Biochemist: A tyrosine sits among acidic side chains on one face of our target, an OB-fold nucleic acid binding domain-containing protein from Paracoccaceae. The binder is a nanobody, numbered sequentially rather than by an antibody scheme.

The target sequence is: MKKAILTSLSLAFPGMAFANLTIADLQPETQVTISGIVDRITDEDTFVLRDDSGEVEIYLGPNLVPVAVGSAVTVSGIVDDGLKLEIYAQSLETSEGETFTFQHDYN

The starting nanobody is: QVQLVESGGGLVQPGGSLRLSCVASGFKSGKRRMNWFRQAPGKEREFVAGVSPFGGGTYYADSVKGRFTVSRDDAKNTVYLQMNSLKPEDTGVYYCKRIDMQKGIALWGQGTQVTVSS

Here is the predicted structure of the unmutated complex.
């Protein structure tokens, strides 16, 4: 099923074909999708995602971190600012294709 | 409807103390990180302090460390900011904030005025 060559044609531009938004590019109060490595787990519901440009805290609400340190993941969520930027994760996909969706309990 | 309401502001002399409250209604504040920001006239809003749910800790801007303490009472859907050793530069409108995950936007309270003046 890896014959989706047509969808990658517009993405085959040199050096930027599959570049996702980087952590350094994050802006508060935006919806983002960002990829990186789980660098460390800082709380039962929080981990640090790292890419080449930096790191950002990923907050899962009332949900446990479902992946291990070292996992390659793609996180979708909302950027919030405080002391530093963080992402309220709505979903996470592993490099193996497993998808986790996080419910933030109310409203 | 969901809303945040701040209270406890007022006029105080330098060195004094105030305790601000942020009461959440229409949702439970205990499941979200809650942040305090402040805005002085003619300045941008700046982060002051934040508290995470689930024992995840508290966070402070350098300018308030050691003087301010943020806490939460989840049974009352309330976040507090205890402000001690107040200085004139602490003057401003204090807001609490959280993310509204359904709308994908920040939810801000209306603010409470703190004035530190001799």
């Amino acid at each position: 099923m890896k014959k989706a060559i047509l969808t990658s044609l517009s993405l085959a531009f040199p050096g930027m074909a599959f570049a996702n938004l980087t952590i350094a590019d994050l802006q508060p109060e935006t919806q983002v999708t960002i990829s990186g490595i789980v660098d460390r787990i800082t709380d039962e519901d929080t981990f640090v995602l790292r890419d080449d440009s930096g790191e950002v805290e990923i907050y899962l609400g009332p949900n446990l971190v479902p992946v291990a340190v070292g996992s390659a993941v793609t996180v979708s969520g909302i950027v919030d600012d405080g002391l530093k930027l963080e992402i309220y994760a709505q979903s996470l996909e592993t490099s193996e294709g497993e998808t986790f969706t996080f419910q933030h309990d109310y409203n | 409807q969901v809303q945040l309401v701040e209270s406890g502001g007022g006029l105080v002399q330098p060195g004094g103390s105030l305790r601000l409250s942020c009461v959440a209604s229409g949702f439970k504040s205990g499941k979200r990180r809650m942040n305090w920001f402040r805005q002085a006239p003619g300045k941008e809003r700046e982060f002051v302090a934040g508290v995470s749910p689930f024992g995840g800790g508290t966070y402070y801007a350098d300018s308030v460390k050691g003087r301010f303490t943020v806490s939460r009472d989840d049974a009352k859907n309330t976040v507090y900011l205890q402000m001690n050793s107040l200085k004139p530069e602490d003057t401003g409108v204090y807001y609490c904030k959280r993310i509204d995950m359904q709308k994908g936007i920040a939810l801000w309270g209306q603010g409470t005025q703190v004035t530190v003046s001799s």

Structural biologist: That tyrosine is target Y88, which meets the binder's CDR1 and CDR3 loops. All the structures and binding outcomes we discuss are computed, and none is measured.

Biochemist: Is the binder mutant F27->M likely to gain or lose affinity?

Structural biologist: Likely neither; predicted affinity holds. In CDR1, the phenylalanine only grazes target Y106 and N107, and methionine just brushes N107, so neither seems to contribute much. We keep the starting design.

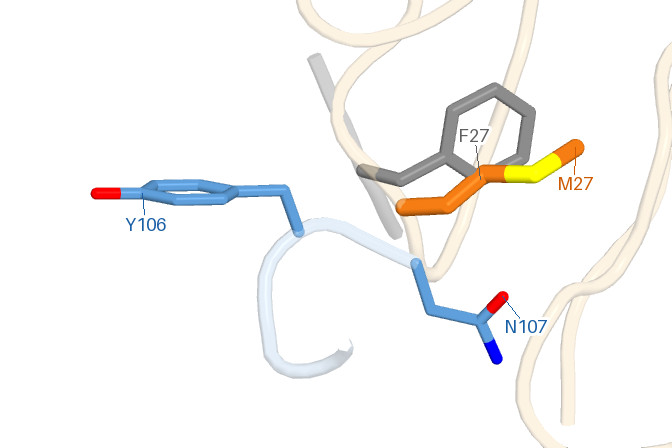
F27->M near target Y106 and N107, with the old side chain gray, the new one orange and target residues blue. Throughout, dashed lines are the polar contacts of just the one model drawn; the text counts only contacts that most of the models share.

Biochemist: Is G104->I predicted to strengthen or weaken binding?

Structural biologist: It is predicted to strengthen it. This CDR3 glycine hardly reaches target I78, whereas isoleucine rests against target Q31, I78 and Q90 and hydrogen-bonds to Q31 through its backbone. Elsewhere, binder N35 gains a hydrogen bond to the target D81 backbone, and binder W108 to target E29, although binder P53, F54 and M101 lose some packing. Covering target I78 with a nonpolar side chain plausibly helps seat the loop. The swap carries forward.

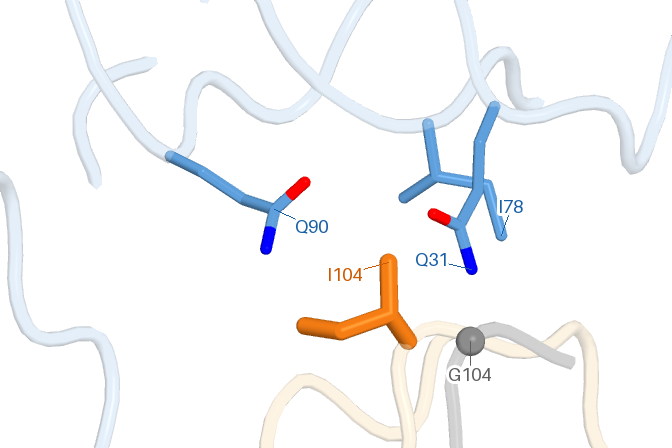
G104->I with target Q31, I78 and Q90.

Biochemist: What is the expected effect of I99->V?

Structural biologist: It is expected to diminish binding greatly. Binder I99, in CDR3, lies against target I78, D80 and Y88. Valine is only a carbon smaller, yet the mutant has no reliable modelled placement. That suggests a close fit matters here, though I have no new contacts to compare.

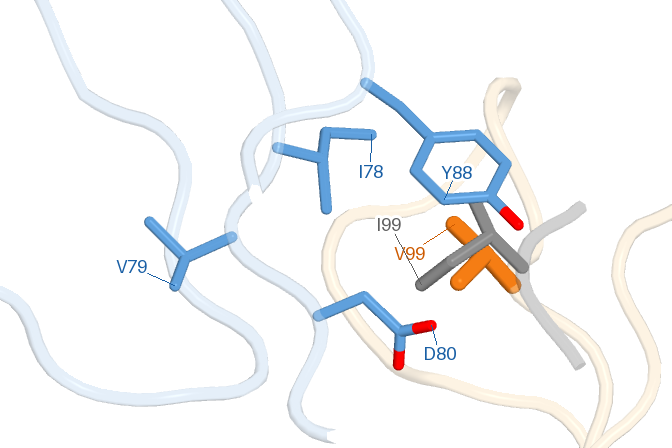
I99->V with target I78, D80 and Y88.

Biochemist: How's binding affected by I104->R?

Structural biologist: Very negatively, in the prediction. Isoleucine fits against target Q31, I78 and Q90, while with arginine the binding arrangement is uncertain. A long, charged side chain may be a poor partner for the nonpolar I78.

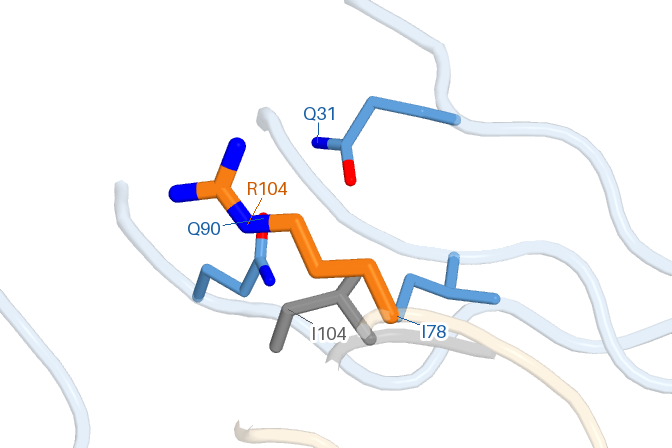
I104->R with target Q31, I78 and Q90.

Biochemist: Does I99->K improve affinity?

Structural biologist: No, predicted affinity drops. Lysine still touches target I78, D80 and Y88, but forms no salt bridge with D80, so it may bury a charge without compensation. The hydrogen bonds from binder N35 to target D81 and binder I104 to target Q31 disappear, though the binder M101 backbone now bonds to target Q90.

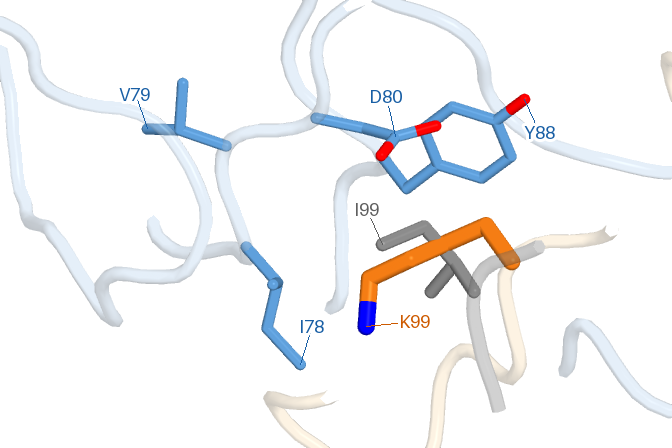
I99->K with target I78, D80 and Y88.

Biochemist: Does M101->N lose or gain affinity relative to the best design so far?

Structural biologist: It loses a great deal of predicted affinity. This CDR3 methionine leans on the rings of target Y88 and H104, and asparagine yields no dependable complex. A shorter, polar side chain probably cannot replace that flexible, nonpolar packing.

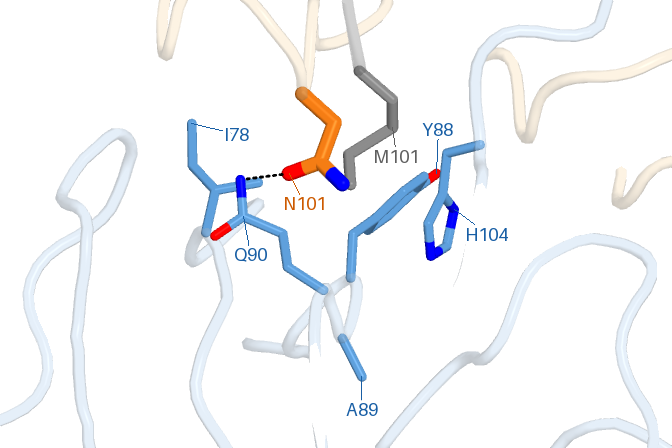
M101->N with target Y88, Q90 and H104.

Biochemist: Is F54->I likely to gain or lose affinity?

Structural biologist: Likely to lose it, by the prediction. The CDR2 phenylalanine only skims target D45, Y59 and Y106, and isoleucine makes no lasting contact, so the local contacts explain little. The cost may be indirect: binder I104 loses its hydrogen bond to target Q31 and its packing against Q90, and binder W108 loses its bond to target E29.

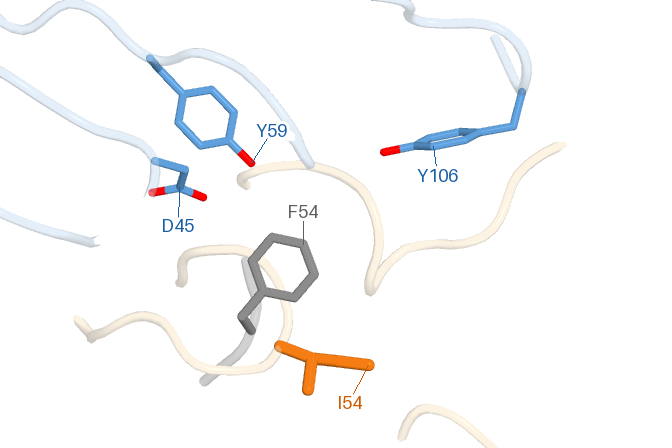
F54->I with target D45, Y59 and Y106.

Biochemist: Is R33->K predicted to strengthen or weaken binding?

Structural biologist: It is predicted to strengthen it. In CDR1, arginine makes a salt bridge with target E86 and a backbone hydrogen bond to target Y88. Lysine keeps only the salt bridge, so the contacts don't explain the gain. The best design so far now carries G104->I + R33->K.

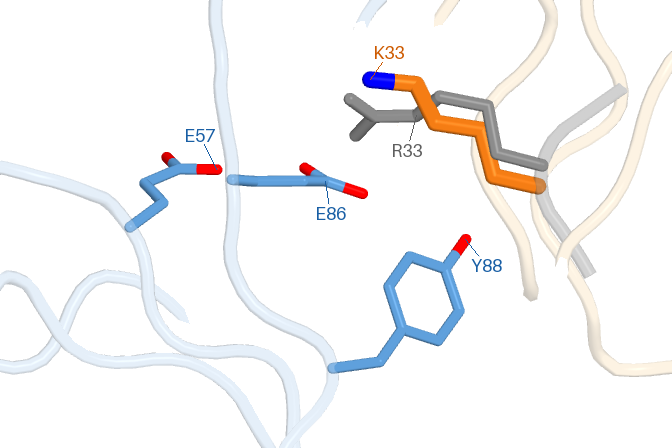
R33->K with target E57, E86 and Y88.

Biochemist: What is the expected effect of I104->H?

Structural biologist: It is expected to diminish binding. Histidine touches and hydrogen-bonds to target Q90, but gives up isoleucine's packing against target Q31 and I78 and the backbone bond to Q31. The new polar contact apparently cannot make up for that broader fit.

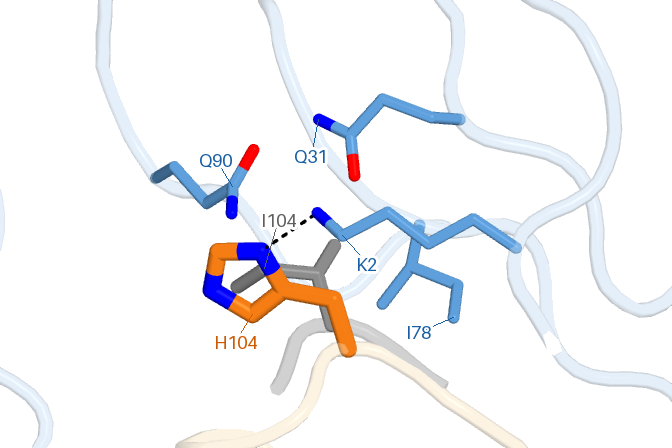
I104->H with target Q31, I78 and Q90.

Biochemist: How's binding affected by N35->S?

Structural biologist: Negatively, as modelled. This CDR1 asparagine hydrogen-bonds to the backbone of target D81, while serine, probably too short, has no persistent partner. Binder K33 picks up a salt bridge with target D80, but binder R32 loses its packing against target H104.

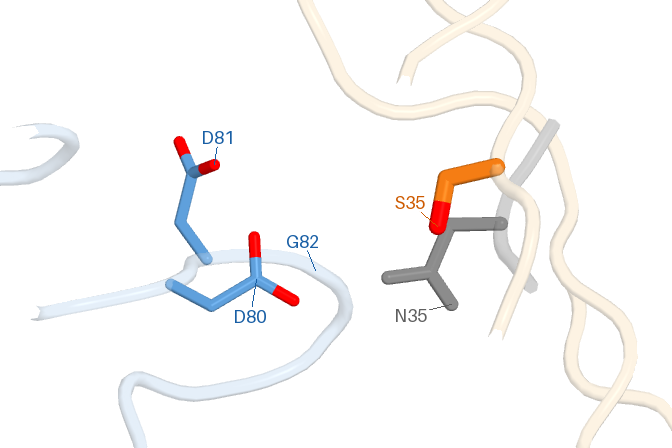
N35->S with target D80, D81 and G82.

Biochemist: Does N35->K improve affinity?

Structural biologist: Yes, predicted affinity improves. Lysine keeps the bond to the target D81 backbone and adds salt bridges with target D80 and E86. Its reach and positive charge appear well suited to this cluster of carboxylates. Nearby, binder K33 settles against target Y59 and Y88, and binder S29 bonds to the backbone of target Y106. This swap joins the best design so far.

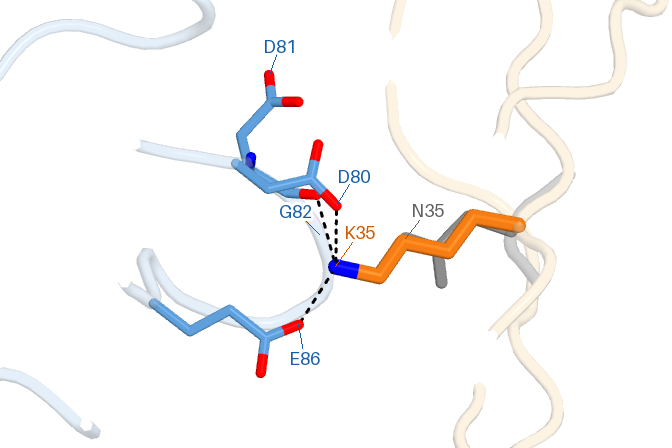
N35->K with target D80, D81 and E86.

Biochemist: Does K97->V lose or gain affinity relative to that design?

Structural biologist: It loses predicted affinity sharply. Binder K97, at the start of CDR3, forms salt bridges with target D80 and D81. Valine is short and uncharged, and the mutant finds no convincing position on the target, which suggests those bridges are an anchor.

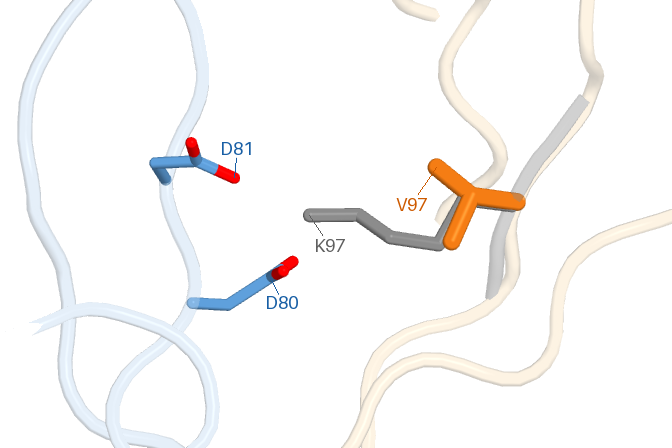
K97->V, laid onto the earlier design's pose, with target D80 and D81.

Biochemist: Is I99->Y likely to gain or lose affinity?

Structural biologist: Likely to lose it, by a large predicted margin. Like isoleucine, tyrosine contacts target I78, D80 and Y88. However, binder S29 and I104 lose their hydrogen bonds to target Y106 and Q31, respectively, and binder R32 stops packing against target H104. The bulky ring may shift the surrounding loops.

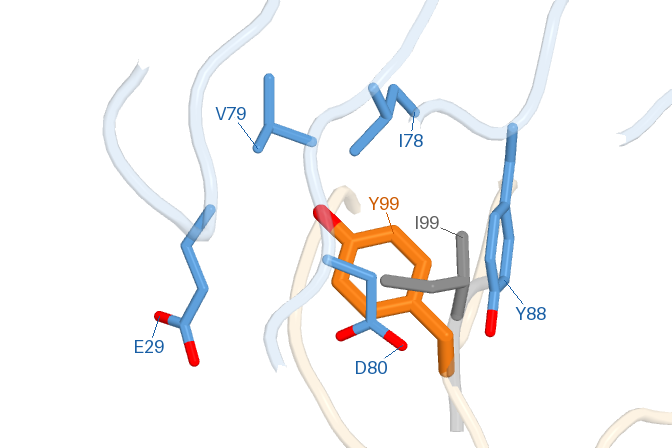
I99->Y with target I78, D80 and Y88.

Biochemist: Is I104->S predicted to strengthen or weaken binding?

Structural biologist: It is predicted to weaken it. Serine still touches target I78 and hydrogen-bonds to Q90, but no longer engages Q31. Binder M101 also loses its packing against target Q90, and binder S29 its bond to target Y106. As with histidine, bonding to Q90 seems a poor substitute for isoleucine's nonpolar bulk.

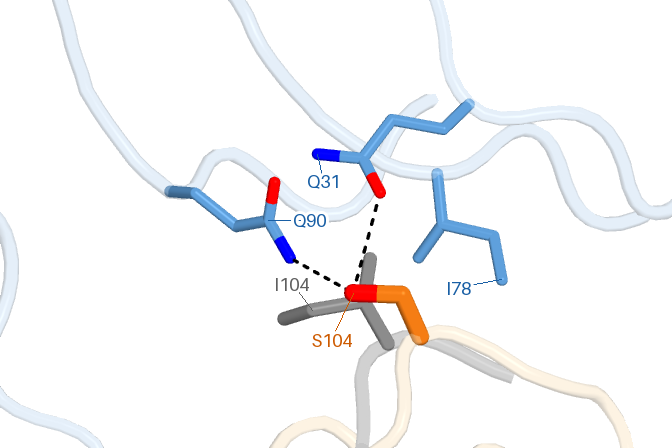
I104->S with target Q31, I78 and Q90.

Biochemist: What is the expected effect of I99->N?

Structural biologist: It is expected to diminish binding greatly. Asparagine hydrogen-bonds to target D80 and stays against Y88, but leaves I78. Binder S29 and I104 lose their hydrogen bonds too. Taken with valine, lysine and tyrosine, this suggests the position needs both isoleucine's size and its nonpolar character.

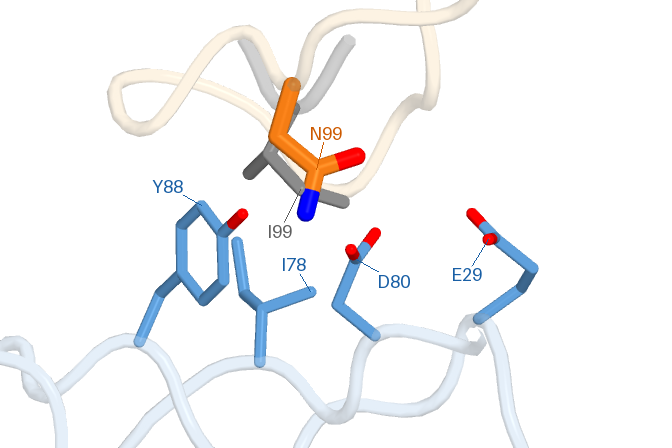
I99->N with target I78, D80 and Y88.

Biochemist: How's binding affected by A106->R?

Structural biologist: Very negatively, according to the prediction. This CDR3 alanine sits against target E29, and arginine does too, without forming a salt bridge. Binder I104 loses its bond to target Q31 and its packing against Q90, while binder K31 comes off target Y106. Binder S29 and M101 gain contacts with target D105 and I78, respectively, but the larger side chain may be displacing CDR3.

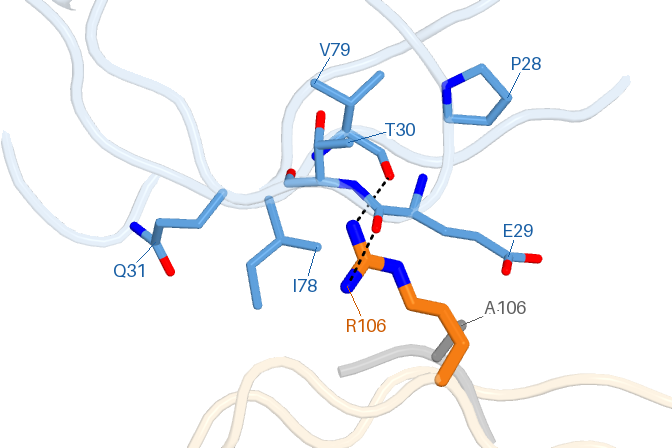
A106->R with target E29, Q31 and I78.

Biochemist: Does A106->E improve affinity?

Structural biologist: No, predicted affinity drops steeply. Glutamate keeps alanine's contact with target E29 and adds a backbone hydrogen bond to it, but brings negative charge close to target E29, D80 and D81. Binder I104 suffers the same losses as with arginine. Since either charge fares badly, size is probably the shared problem, with repulsion an added burden here.

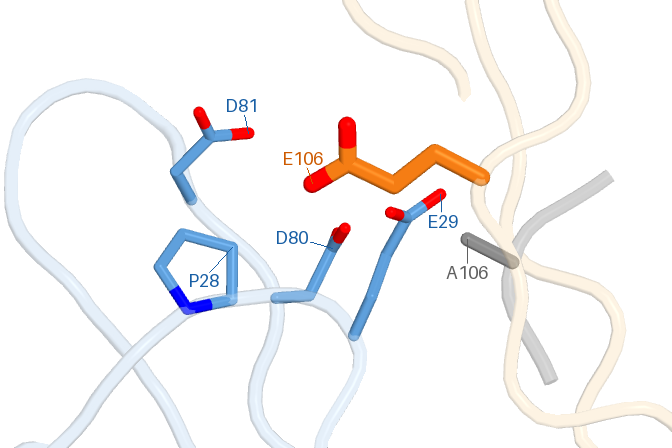
A106->E with target E29, D80 and D81.

Biochemist: Which design is best overall?

Structural biologist: The one carrying R33->K + N35->K + G104->I. It is predicted to bind far better than the starting nanobody, and its interface is modelled with confidence.

Its sequence is: QVQLVESGGGLVQPGGSLRLSCVASGFKSGKRKMKWFRQAPGKEREFVAGVSPFGGGTYYADSVKGRFTVSRDDAKNTVYLQMNSLKPEDTGVYYCKRIDMQKIIALWGQGTQVTVSS

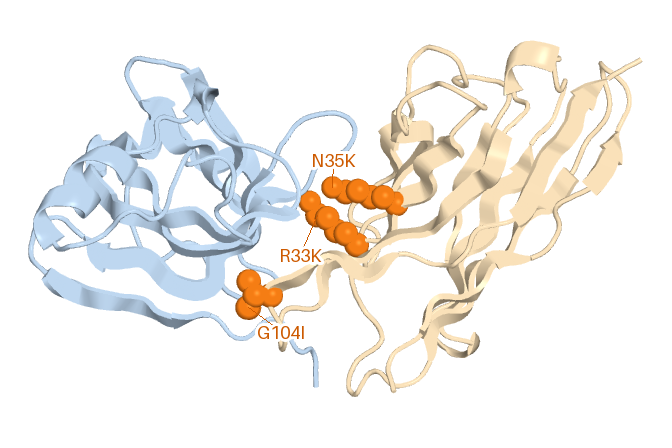
The final complex, with the target pale blue, the binder pale orange and the side chains from R33->K + N35->K + G104->I as orange spheres.

Biochemist: So what does this target want from a binder?

Structural biologist: The predictions favor lysines facing its acidic cluster: binder K33 at target E86, binder K35 at target D80 and E86, and binder K97 at target D80 and D81. Beside those, they favor closely fitted nonpolar side chains: binder I99 against target I78 and Y88, binder M101 against target Y88 and H104, and binder I104 across target Q31, I78 and Q90. They also favor keeping the binder's aromatic F54 and small A106.

They argue against shortening binder residues 35, 97 or 101, resizing 99, or putting polar or charged groups at 99 or 104, even for a new hydrogen bond. Long, charged side chains at binder 106 are also disfavored. Although the site is acidic, added positive charge is predicted to help only where it actually pairs with the target's carboxylates.